Side-chain variants of an antibody Fv against a Cupriavidus DUF2795 protein

The starting design is an antibody Fv modelled against helices and neighbouring loops of a DUF2795 domain-containing protein from Cupriavidus. None of these binders has been made or assayed; structures and binding effects alike are computed. Numbering is sequential along each chain.

Target sequence: MTQKQTDQGKSGSSGKGAAQGGKGGEGGREEPSPIDVQKSLKGIDFPATKDDILSRARDGGASEEVMAELEQLPERDYDSPAEISRELGKLH

Starting design: VH: EVQLVQSGAEVKKPGASVKVSCKASGYTVTDTSTHWVRQAPGQGLEWIGYIFPFFDAISYRRKFQGRVTMTADTSTSTVYMELSSLRSEDTAVYYCARGNDETFSFDYWGQGTLVTVSS VL: DVQVTQSPSSLSASVGDRVTITCRSSQSLLGPDGNNRLSWYLHKPGKAPQLLIYEASNLESGVPDRFSGSGSGTDFTLTISSLQPEDFATYYCQQAVRATVTFGQGTKVEIK

Folding the sequences together gives this model.
């Protein structure tokens, strides 16, 4: 029996609003939750470059806040979700 | 406690398929990787691949591409590995193991499932 | 891909002996985080493998401190400072760079 975890739908992106081009004060403001970042990366293959991560997150409906945080990742290959989380943790 | 319990031994003919289950307890199977490793008689450990259910992330060693499928049923905390087009060389003990995505090590292992492929 | 090769393939030793096993990699196992992606396992017939060492030198919880690991990059060593009766087993190193995993061919430690 093959059964993937039922995705609640990455649908958060249906609003499509590339989030309101808000930029100001992103550092201290409304940080995206780790869960929101993780959900945006469903379907990602490893190893992944930063561009792969950004592309997957965008296709996964990541909010502007999530995309802004991911844009801060260093340019390197990532071999697991934990590596992404570790680098994101360094940004805070 | 963390535990991985695998399905029982299987005897198969060449050309058939086998599906081995790995039931996890003591942790959330969705939130980590589960790896499959086998050992043929007289041989060492051989990695087959992994599945990370939360991300729908799957990676298979190239020699198994096209013959292996890994799936998870998170409602039962069970991961499956199916190997098709079996050959006598696939006779082995198959293990599931919990991966640590920070250290890339395997800290908990199932008890192993013997799959015998014979005419 | 990345190959790891253990030496020796087998050895005979007595209880109390110091045992050293090497693992050499065709490519550096040092990750971007500065940690080596190399682990050591103990495996006995009929039992699941047991993690001993992770990230080249970190002792897994519950593993006796007679086990130690060292090395970086391409050359790694597992040392058992004073061999005990329960340590007769086959030992494997394992690498995990580039999202792939490879085990060494194993080192069988037998009673002399």
């Amino acid at each position: 029996m093959t059964q993937k975890q039922t995705d609640q739908g990455k649908s958060g992106s249906s609003g499509k609003g590339a989030a309101q081009g808000g930029k100001g004060g992103e550092g201290g403001r409304e940080e995206p939750s780790p869960i929101d970042v993780q959900k945006s990366l469903k379907g990602i293959d490893f190893p992944a470059t930063k561009d792969d991560i950004l592309s997957r997150a965008r296709d996964g409906g990541a909010s502007e806040e999530v995309m802004a945080e991911l844009e801060q990742l260093p340019e390197r290959d990532y071999d697991s979700p934990a590596e992404i989380s570790r680098e994101l943790g360094k940004l805070h | 406690e963390v535990q991985l319990v695998q399905s029982g031994a299987e005897v198969k003919k060449p050309g058939a398929s086998v599906k081995v289950s790995c039931k996890a307890s003591g942790y959330t199977v969705t939130d980590t990787s589960t790896h499959w490793v086998r050992q043929a008689p007289g041989q060492g450990l051989e990695w087959i691949g992994y599945i990370f259910p939360f991300f729908d992330a799957i990676s298979y060693r190239r020699k198994f591409q096209g013959r292996v499928t890994m799936t998870a049923d998170t409602s039962t905390s069970t991961v499956y590995m199916e190997l098709s087009s079996l050959r006598s060389e696939d006779t082995a003990v198959y293990y599931c193991a919990r991966g640590n995505d920070e250290t890339f090590s395997f800290d908990y292992w199932g008890q192993g499932t013997l799959v015998t492929v014979s005419s | 891909d990345v190959q790891v090769t253990q030496s020796p393939s087998s050895l005979s030793a007595s209880v109390g002996d110091r045992v050293t096993i090497t693992c050499r990699s065709s490519q550096s196992l040092l990750g971007p985080d500065g940690n080596n992606r190399l682990s050591w396992y103990l495996h006995k017939p009929g039992k699941a493998p047991q993690l001993l060492i992770y990230e080249a030198s970190n002792l897994e919880s519950g593993v006796p401190d007679r086990f130690s690991g060292s090395g970086s990059g391409t050359d790694f060593t597992l040392t058992i400072s004073s061999l005990q009766p329960e340590d007769f087993a086959t030992y494997y190193c394992q690498q995990a760079v580039r999202a792939t995993v490879t085990f060494g061919q194993g080192t069988k430690v037998e009673i002399k």

In CDR-H2, heavy-chain F52, F54 and F55 cover target Q38, K39, L41 and P81. In CDR-H3, heavy-chain D101, E102 and F104 meet target D79, S80, E83 and R86. Light-chain R37 forms salt bridges with target D79 and E83, and light-chain D33 with target R86. In CDR-L3, light-chain R98 and A99 reach target D79, the alanine also lying against target F46 and P47.

The predicted affinity of the heavy-chain F55Y variant rises above that of the starting design. Tyrosine keeps the ring contacts with target L41 and P81 and the main-chain hydrogen bond to target G43, but leaves target Q38 as the pose shifts. The added hydroxyl has no evident partner, so the benefit may come from the altered seating. This variant becomes the current lead.

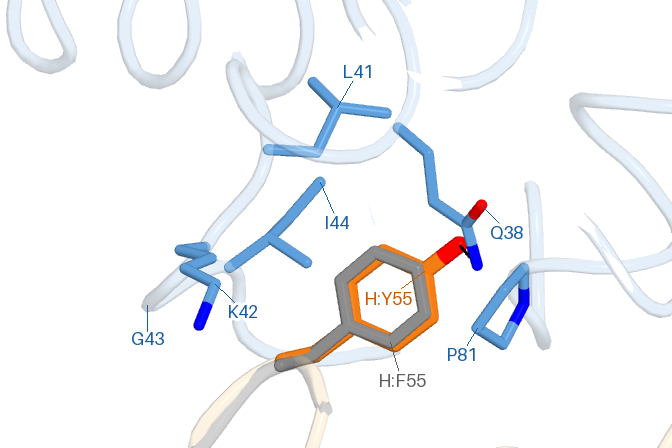
Heavy-chain F55Y near target Q38, L41, G43 and P81, with the old binder laid onto the new pose (old side chain gray, new orange, target residues blue). Throughout, dashed lines are the polar contacts of just the one model drawn; the text goes by what most predictions agree on, which may be fewer bonds.

Edited by heavy-chain F52Y, the current lead is expected to bind about as strongly as before. Either ring rests against target P81, despite a shift in pose, suggesting that the hydroxyl is tolerated but adds little. The edit is not retained.

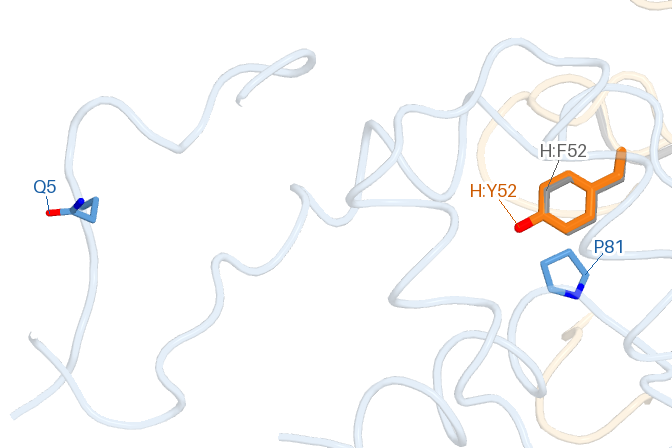
Heavy-chain F52Y with target Q5 and P81.

Heavy-chain Y55E and D101E with light-chain Y54R greatly reduce predicted target engagement. In the current lead, heavy-chain Y55 covers target L41 and P81, heavy-chain D101 hydrogen-bonds to target S80 and A82, and light-chain Y54 has no lasting contact. Glutamate plausibly suits the nonpolar leucine and proline poorly, but the variant cannot be placed reliably and no edit is isolated. All are dropped.

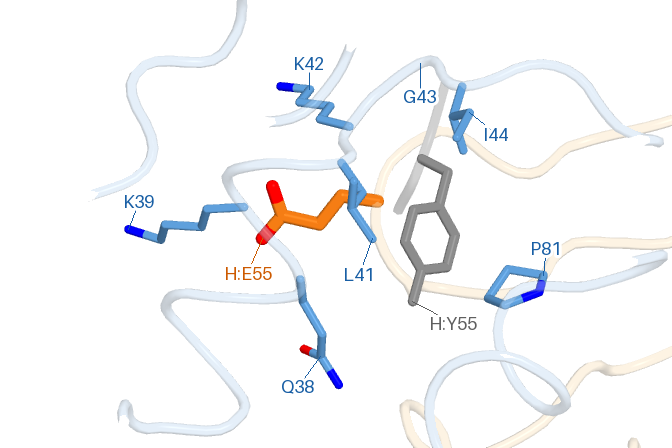
Heavy-chain Y55E with target Q38, L41, G43 and P81.

The variant combining heavy-chain T32H and F104G with light-chain A99G is predicted to be strongly affinity-lowering and is discarded. Its binding geometry is uncertain. Heavy-chain T32 has no stable contact to lose, whereas the glycines remove the ring lying across target D79, S80 and E83 and the methyl group against target F46 and P47. Lost packing and more flexible loops could both contribute.

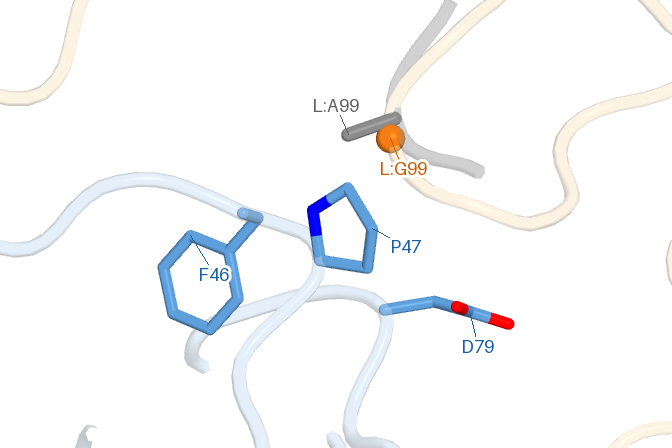
Light-chain A99G with target F46, P47 and D79.

In terms of modelled binding, heavy-chain D56M with E102D is a large step backward from the current lead. Methionine only grazes target G43, much as the aspartate grazes target K42 and G43. In a shifted pose, the shorter acid at heavy-chain 102 exchanges contact with target A82 for a salt bridge to target R86. These contacts do not explain the loss, and neither edit is kept.

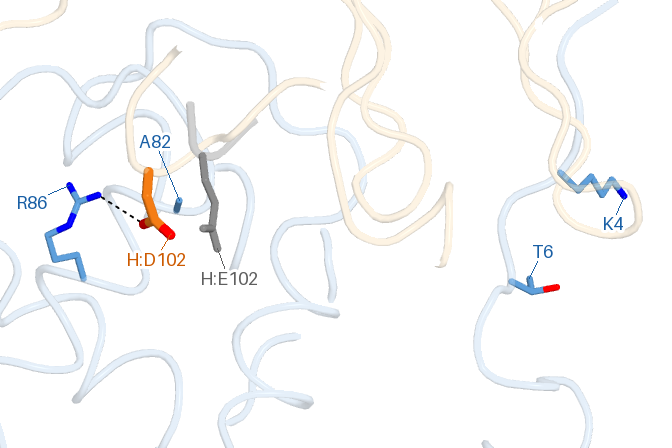
Heavy-chain E102D with target A82 and R86.

Judged against the current lead, the variant with heavy-chain E102W and F104R and light-chain A99Y has a far looser predicted hold and is set aside. No dependable pose emerges. Arginine might seem suited to target D79 and E83, but it replaces a flat ring that fits against them. The new aromatics may also crowd the surfaces at target A82 and at target F46 and P47.

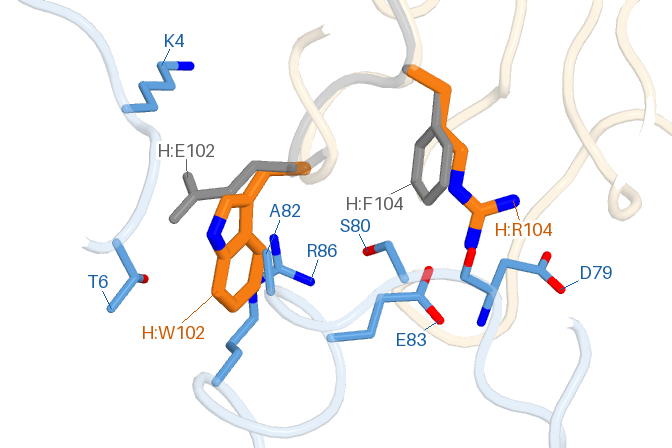
Heavy-chain E102W and F104R laid onto the earlier pose, with target D79, S80, A82, E83 and R86.

With heavy-chain T32H and F104Y and light-chain D33G, computed affinity rises above that of the current lead. The new tyrosine hydrogen-bonds to target S80 and E83, while the histidine, like the threonine, finds no consistent partner. Glycine gives up the salt bridge to target R86 but also removes a negative charge beside target E83, possibly easing repulsion. As the pose shifts, heavy-chain Y55 trades target L41 for A82 and S85, and heavy-chain F52 leaves target P81. Credit cannot be divided among the edits, which all enter the current lead.

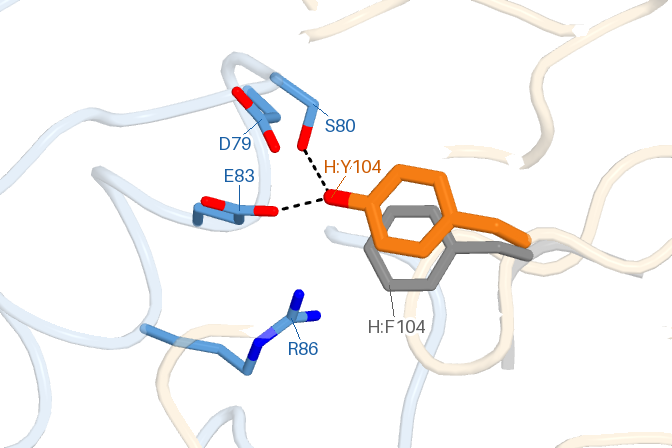
Heavy-chain F104Y with target D79, S80, E83 and R86, the old binder laid onto the new pose.

If the current lead receives heavy-chain A57L and E102N and light-chain A99Y, it is expected to bind much less strongly. Before editing, the heavy-chain residues merely brush target P81 and R86, whereas light-chain A99 sits against target F46, P47 and D79. Tyrosine may be too bulky there, although the variant gives no trustworthy structure to show this. The lead is unchanged.

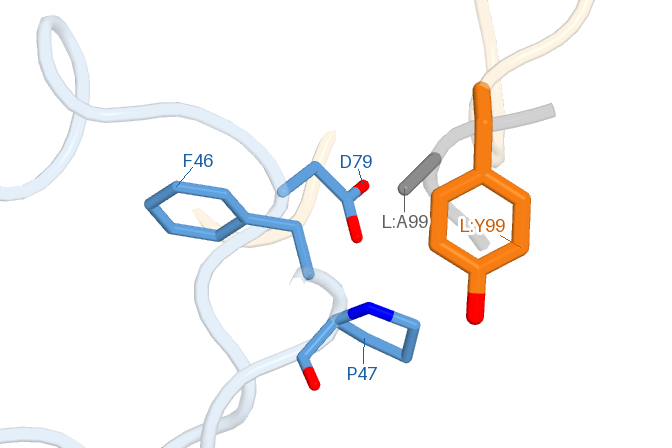
Light-chain A99Y with target F46, P47 and D79.

The combined effect of heavy-chain F52W and E102I and light-chain R98Q is a steep fall in predicted engagement. The Fv adopts a different pose, with tryptophan against target P81 and A82, where phenylalanine had no regular contact. Isoleucine, like glutamate, only skims target R86, and glutamine loses the backbone hydrogen bond to target D79. Added aromatic contact apparently cannot offset the other changes, and the edits are dropped.

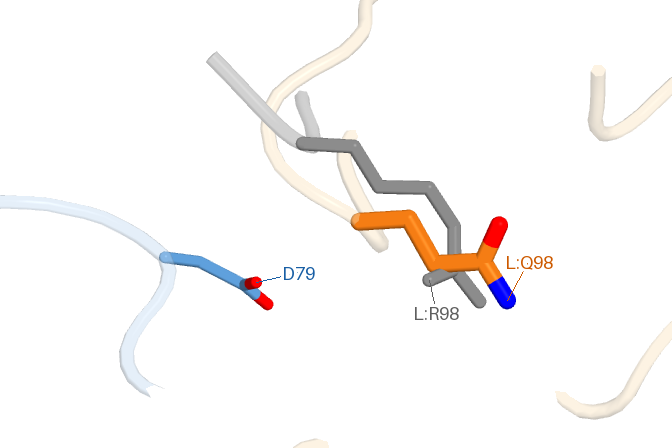
Light-chain R98Q with target D79.

Heavy-chain F54H with light-chain R37H and R98G is computed to be strongly affinity-lowering and is not carried forward. The original residues supply backbone hydrogen bonds to target Q38 and D79 and, from light-chain R37, salt bridges to target D79 and E83. Histidine, shorter than arginine and mostly neutral, is unlikely to sustain those bridges, but the pose is unresolved and any of the edits could contribute.

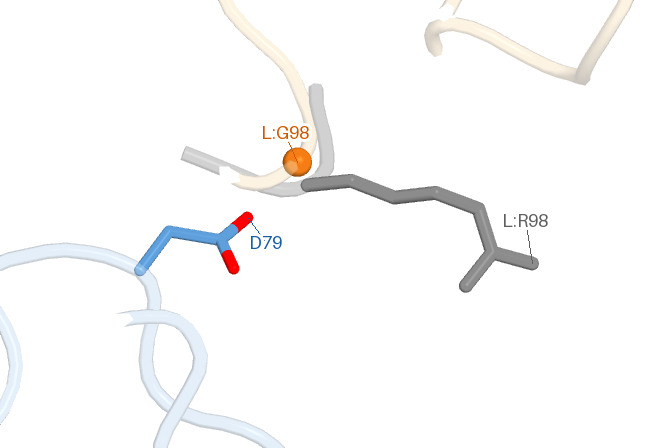
Light-chain R98G laid onto the earlier pose, with target D79.

For predicted binding, heavy-chain A57I with Y104F is an improvement over the current lead. Where alanine hardly reaches target P81, isoleucine lies against target I44 and F46, a good chemical match for a branched hydrocarbon. The restored phenylalanine gives up tyrosine's hydrogen bonds and again spans target D79, S80 and E83. The pose shifts, returning heavy-chain F52 to target P81 and moving the backbone hydrogen bond of heavy-chain F54 from target Q38 to K42. The new hydrophobic contact is a plausible cause, though neither edit is tried alone. Both join the current lead.

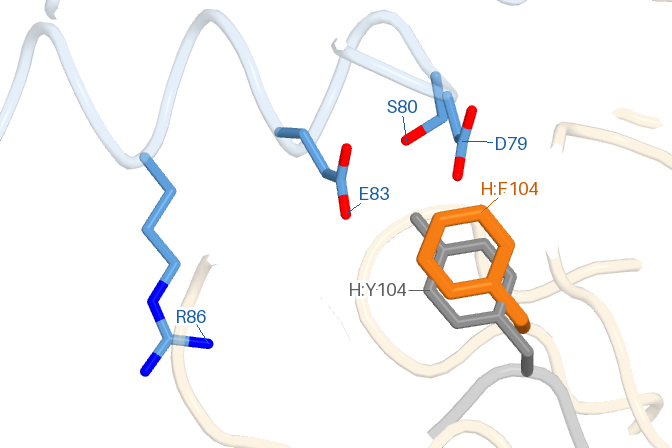
Heavy-chain Y104F with target D79, S80, E83 and R86.

Compared with the current lead, the light-chain N35S variant's modelled hold is neither appreciably firmer nor looser. Asparagine only brushes target R86 and serine makes no persistent contact, as might be expected at the rim of an interface. Asparagine stays.

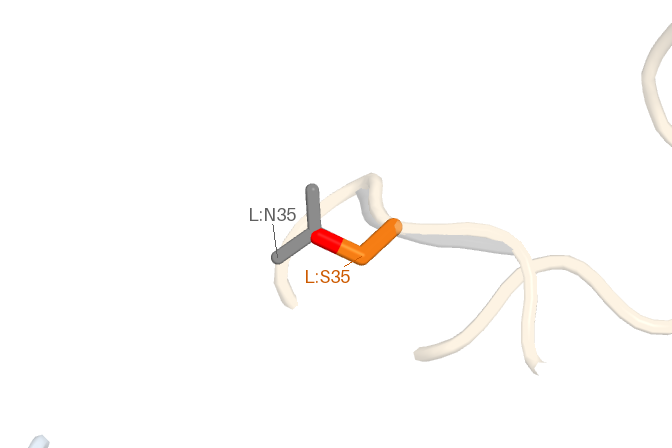
Light-chain N35S, with the old binder laid onto the new pose and no target residue near enough to draw.

The predicted affinity of the light-chain R37N variant sinks below that of the current lead. The short, neutral amide scarcely reaches target E83, and the salt bridges to target D79 and E83 disappear, as does the contact of heavy-chain F52 with target P81. Light-chain R98 gains contact with target P47 and a salt bridge to target D77, seemingly too little to compensate. Arginine is retained.

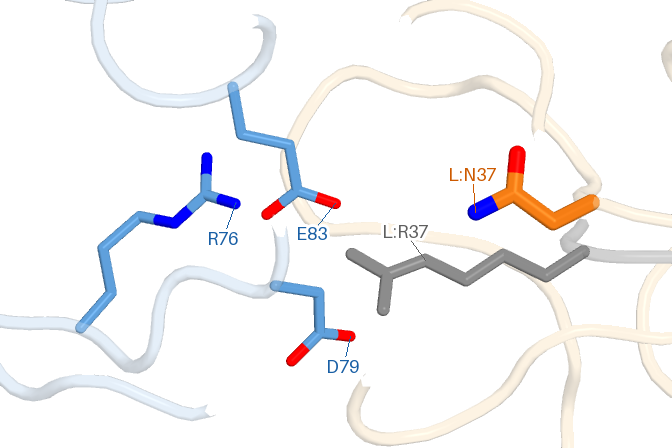
Light-chain R37N with target R76, D79 and E83.

Edited by light-chain R37E, the current lead is expected to bind far less strongly, and no reliable pose results. Although arginine lies near the like-charged target R76, reversing its charge would set an acid against target D79 and E83. Together with the smaller loss for asparagine, this suggests that the target's acids govern the preference here. The edit is dropped.

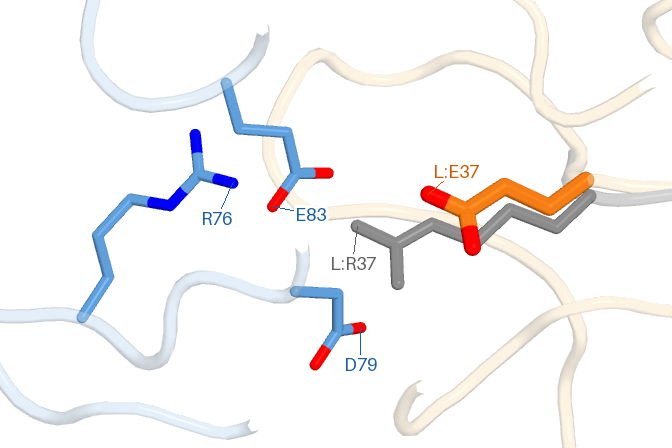
Light-chain R37E laid onto the earlier pose, with target R76, D79 and E83.

Light-chain R98S sharply reduces computed engagement relative to the current lead and is not kept. Serine preserves the backbone hydrogen bond to target D79, although heavy-chain D101 loses its close fit against target S80. The contacts hardly account for so large an effect; arginine may provide longer-range attraction to this acidic stretch.

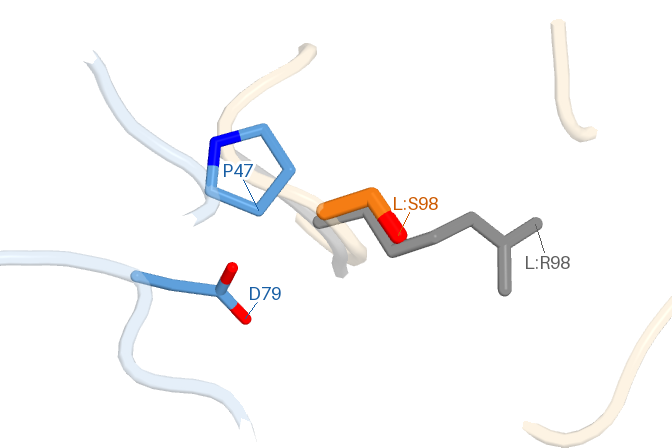
Light-chain R98S with target P47 and D79.

The variant carrying heavy-chain F54Y and light-chain V97Y and A99Y is predicted to be severely affinity-lowering. Heavy-chain Y54 gains a hydrogen bond to target Q38, while light-chain Y97 loses valine's faint contact with target D79. Light-chain Y99 leaves target F46 and only skims target D79 and S80, and light-chain R98 loses its hydrogen bond to target D79. Added bulk may displace CDR-L3, though the edits are not separated. None is adopted.

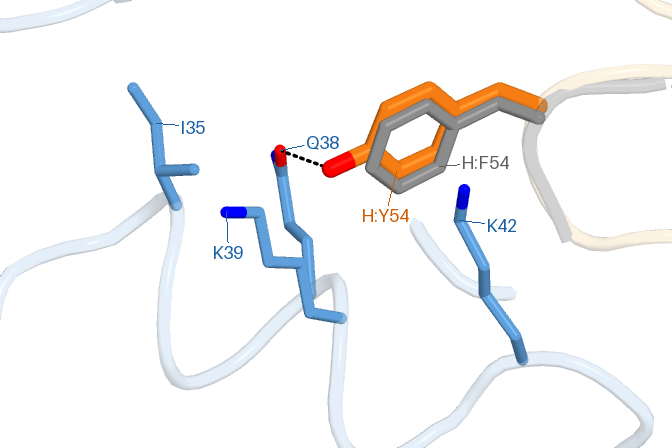
Heavy-chain F54Y with target I35, Q38, K39 and K42.

In modelled binding, heavy-chain D101F is a major step backward from the current lead. Aspartate nestles against target S80 and shares a backbone hydrogen bond with it, whereas the variant has no well-defined placement. A large nonpolar ring probably cannot fit this close polar contact, or it alters the shape of CDR-H3. Aspartate remains.

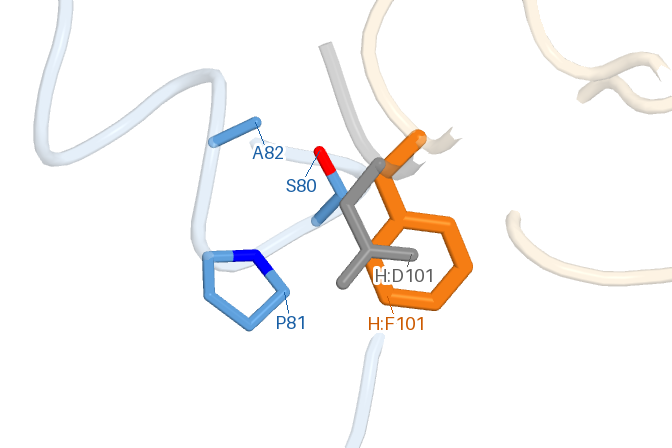
Heavy-chain D101F with target S80, P81 and A82.

The best design of the series differs from the start by heavy-chain T32H, F55Y and A57I and light-chain D33G. It is predicted to bind far better than the starting design, and its interface is modelled with confidence.

Final design: VH: EVQLVQSGAEVKKPGASVKVSCKASGYTVTDHSTHWVRQAPGQGLEWIGYIFPFYDIISYRRKFQGRVTMTADTSTSTVYMELSSLRSEDTAVYYCARGNDETFSFDYWGQGTLVTVSS VL: DVQVTQSPSSLSASVGDRVTITCRSSQSLLGPGGNNRLSWYLHKPGKAPQLLIYEASNLESGVPDRFSGSGSGTDFTLTISSLQPEDFATYYCQQAVRATVTFGQGTKVEIK

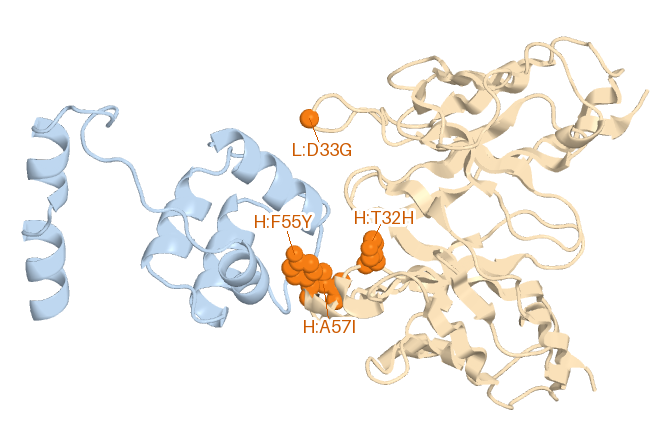
The whole final complex, with the target pale blue, the binder pale orange and side chains that differ from the start as orange spheres.

The predictions favor a binder that meets target D79, S80 and E83 with both positive charge and close packing. Single edits give the clearest support to arginine at light-chain 37 and 98 and to aspartate over a bulky ring at heavy-chain 101. Every lead also has an aromatic at heavy-chain 104. Over target L41, I44, F46 and P81, the favored side chains are largely hydrophobic: tyrosine at heavy-chain 55, phenylalanine or tyrosine at heavy-chain 52 and, on the evidence of combined edits, isoleucine at heavy-chain 57 and alanine at light-chain 99.

The predictions disfavor removing or reversing the charge at light-chain 37 and, less certainly, an acid at light-chain 33 or heavy-chain 55, tyrosine or glycine at light-chain 99, and replacement of heavy-chain E102. A new salt bridge or hydrogen bond is a poor guide on its own, since several variants gain one and still lose predicted affinity.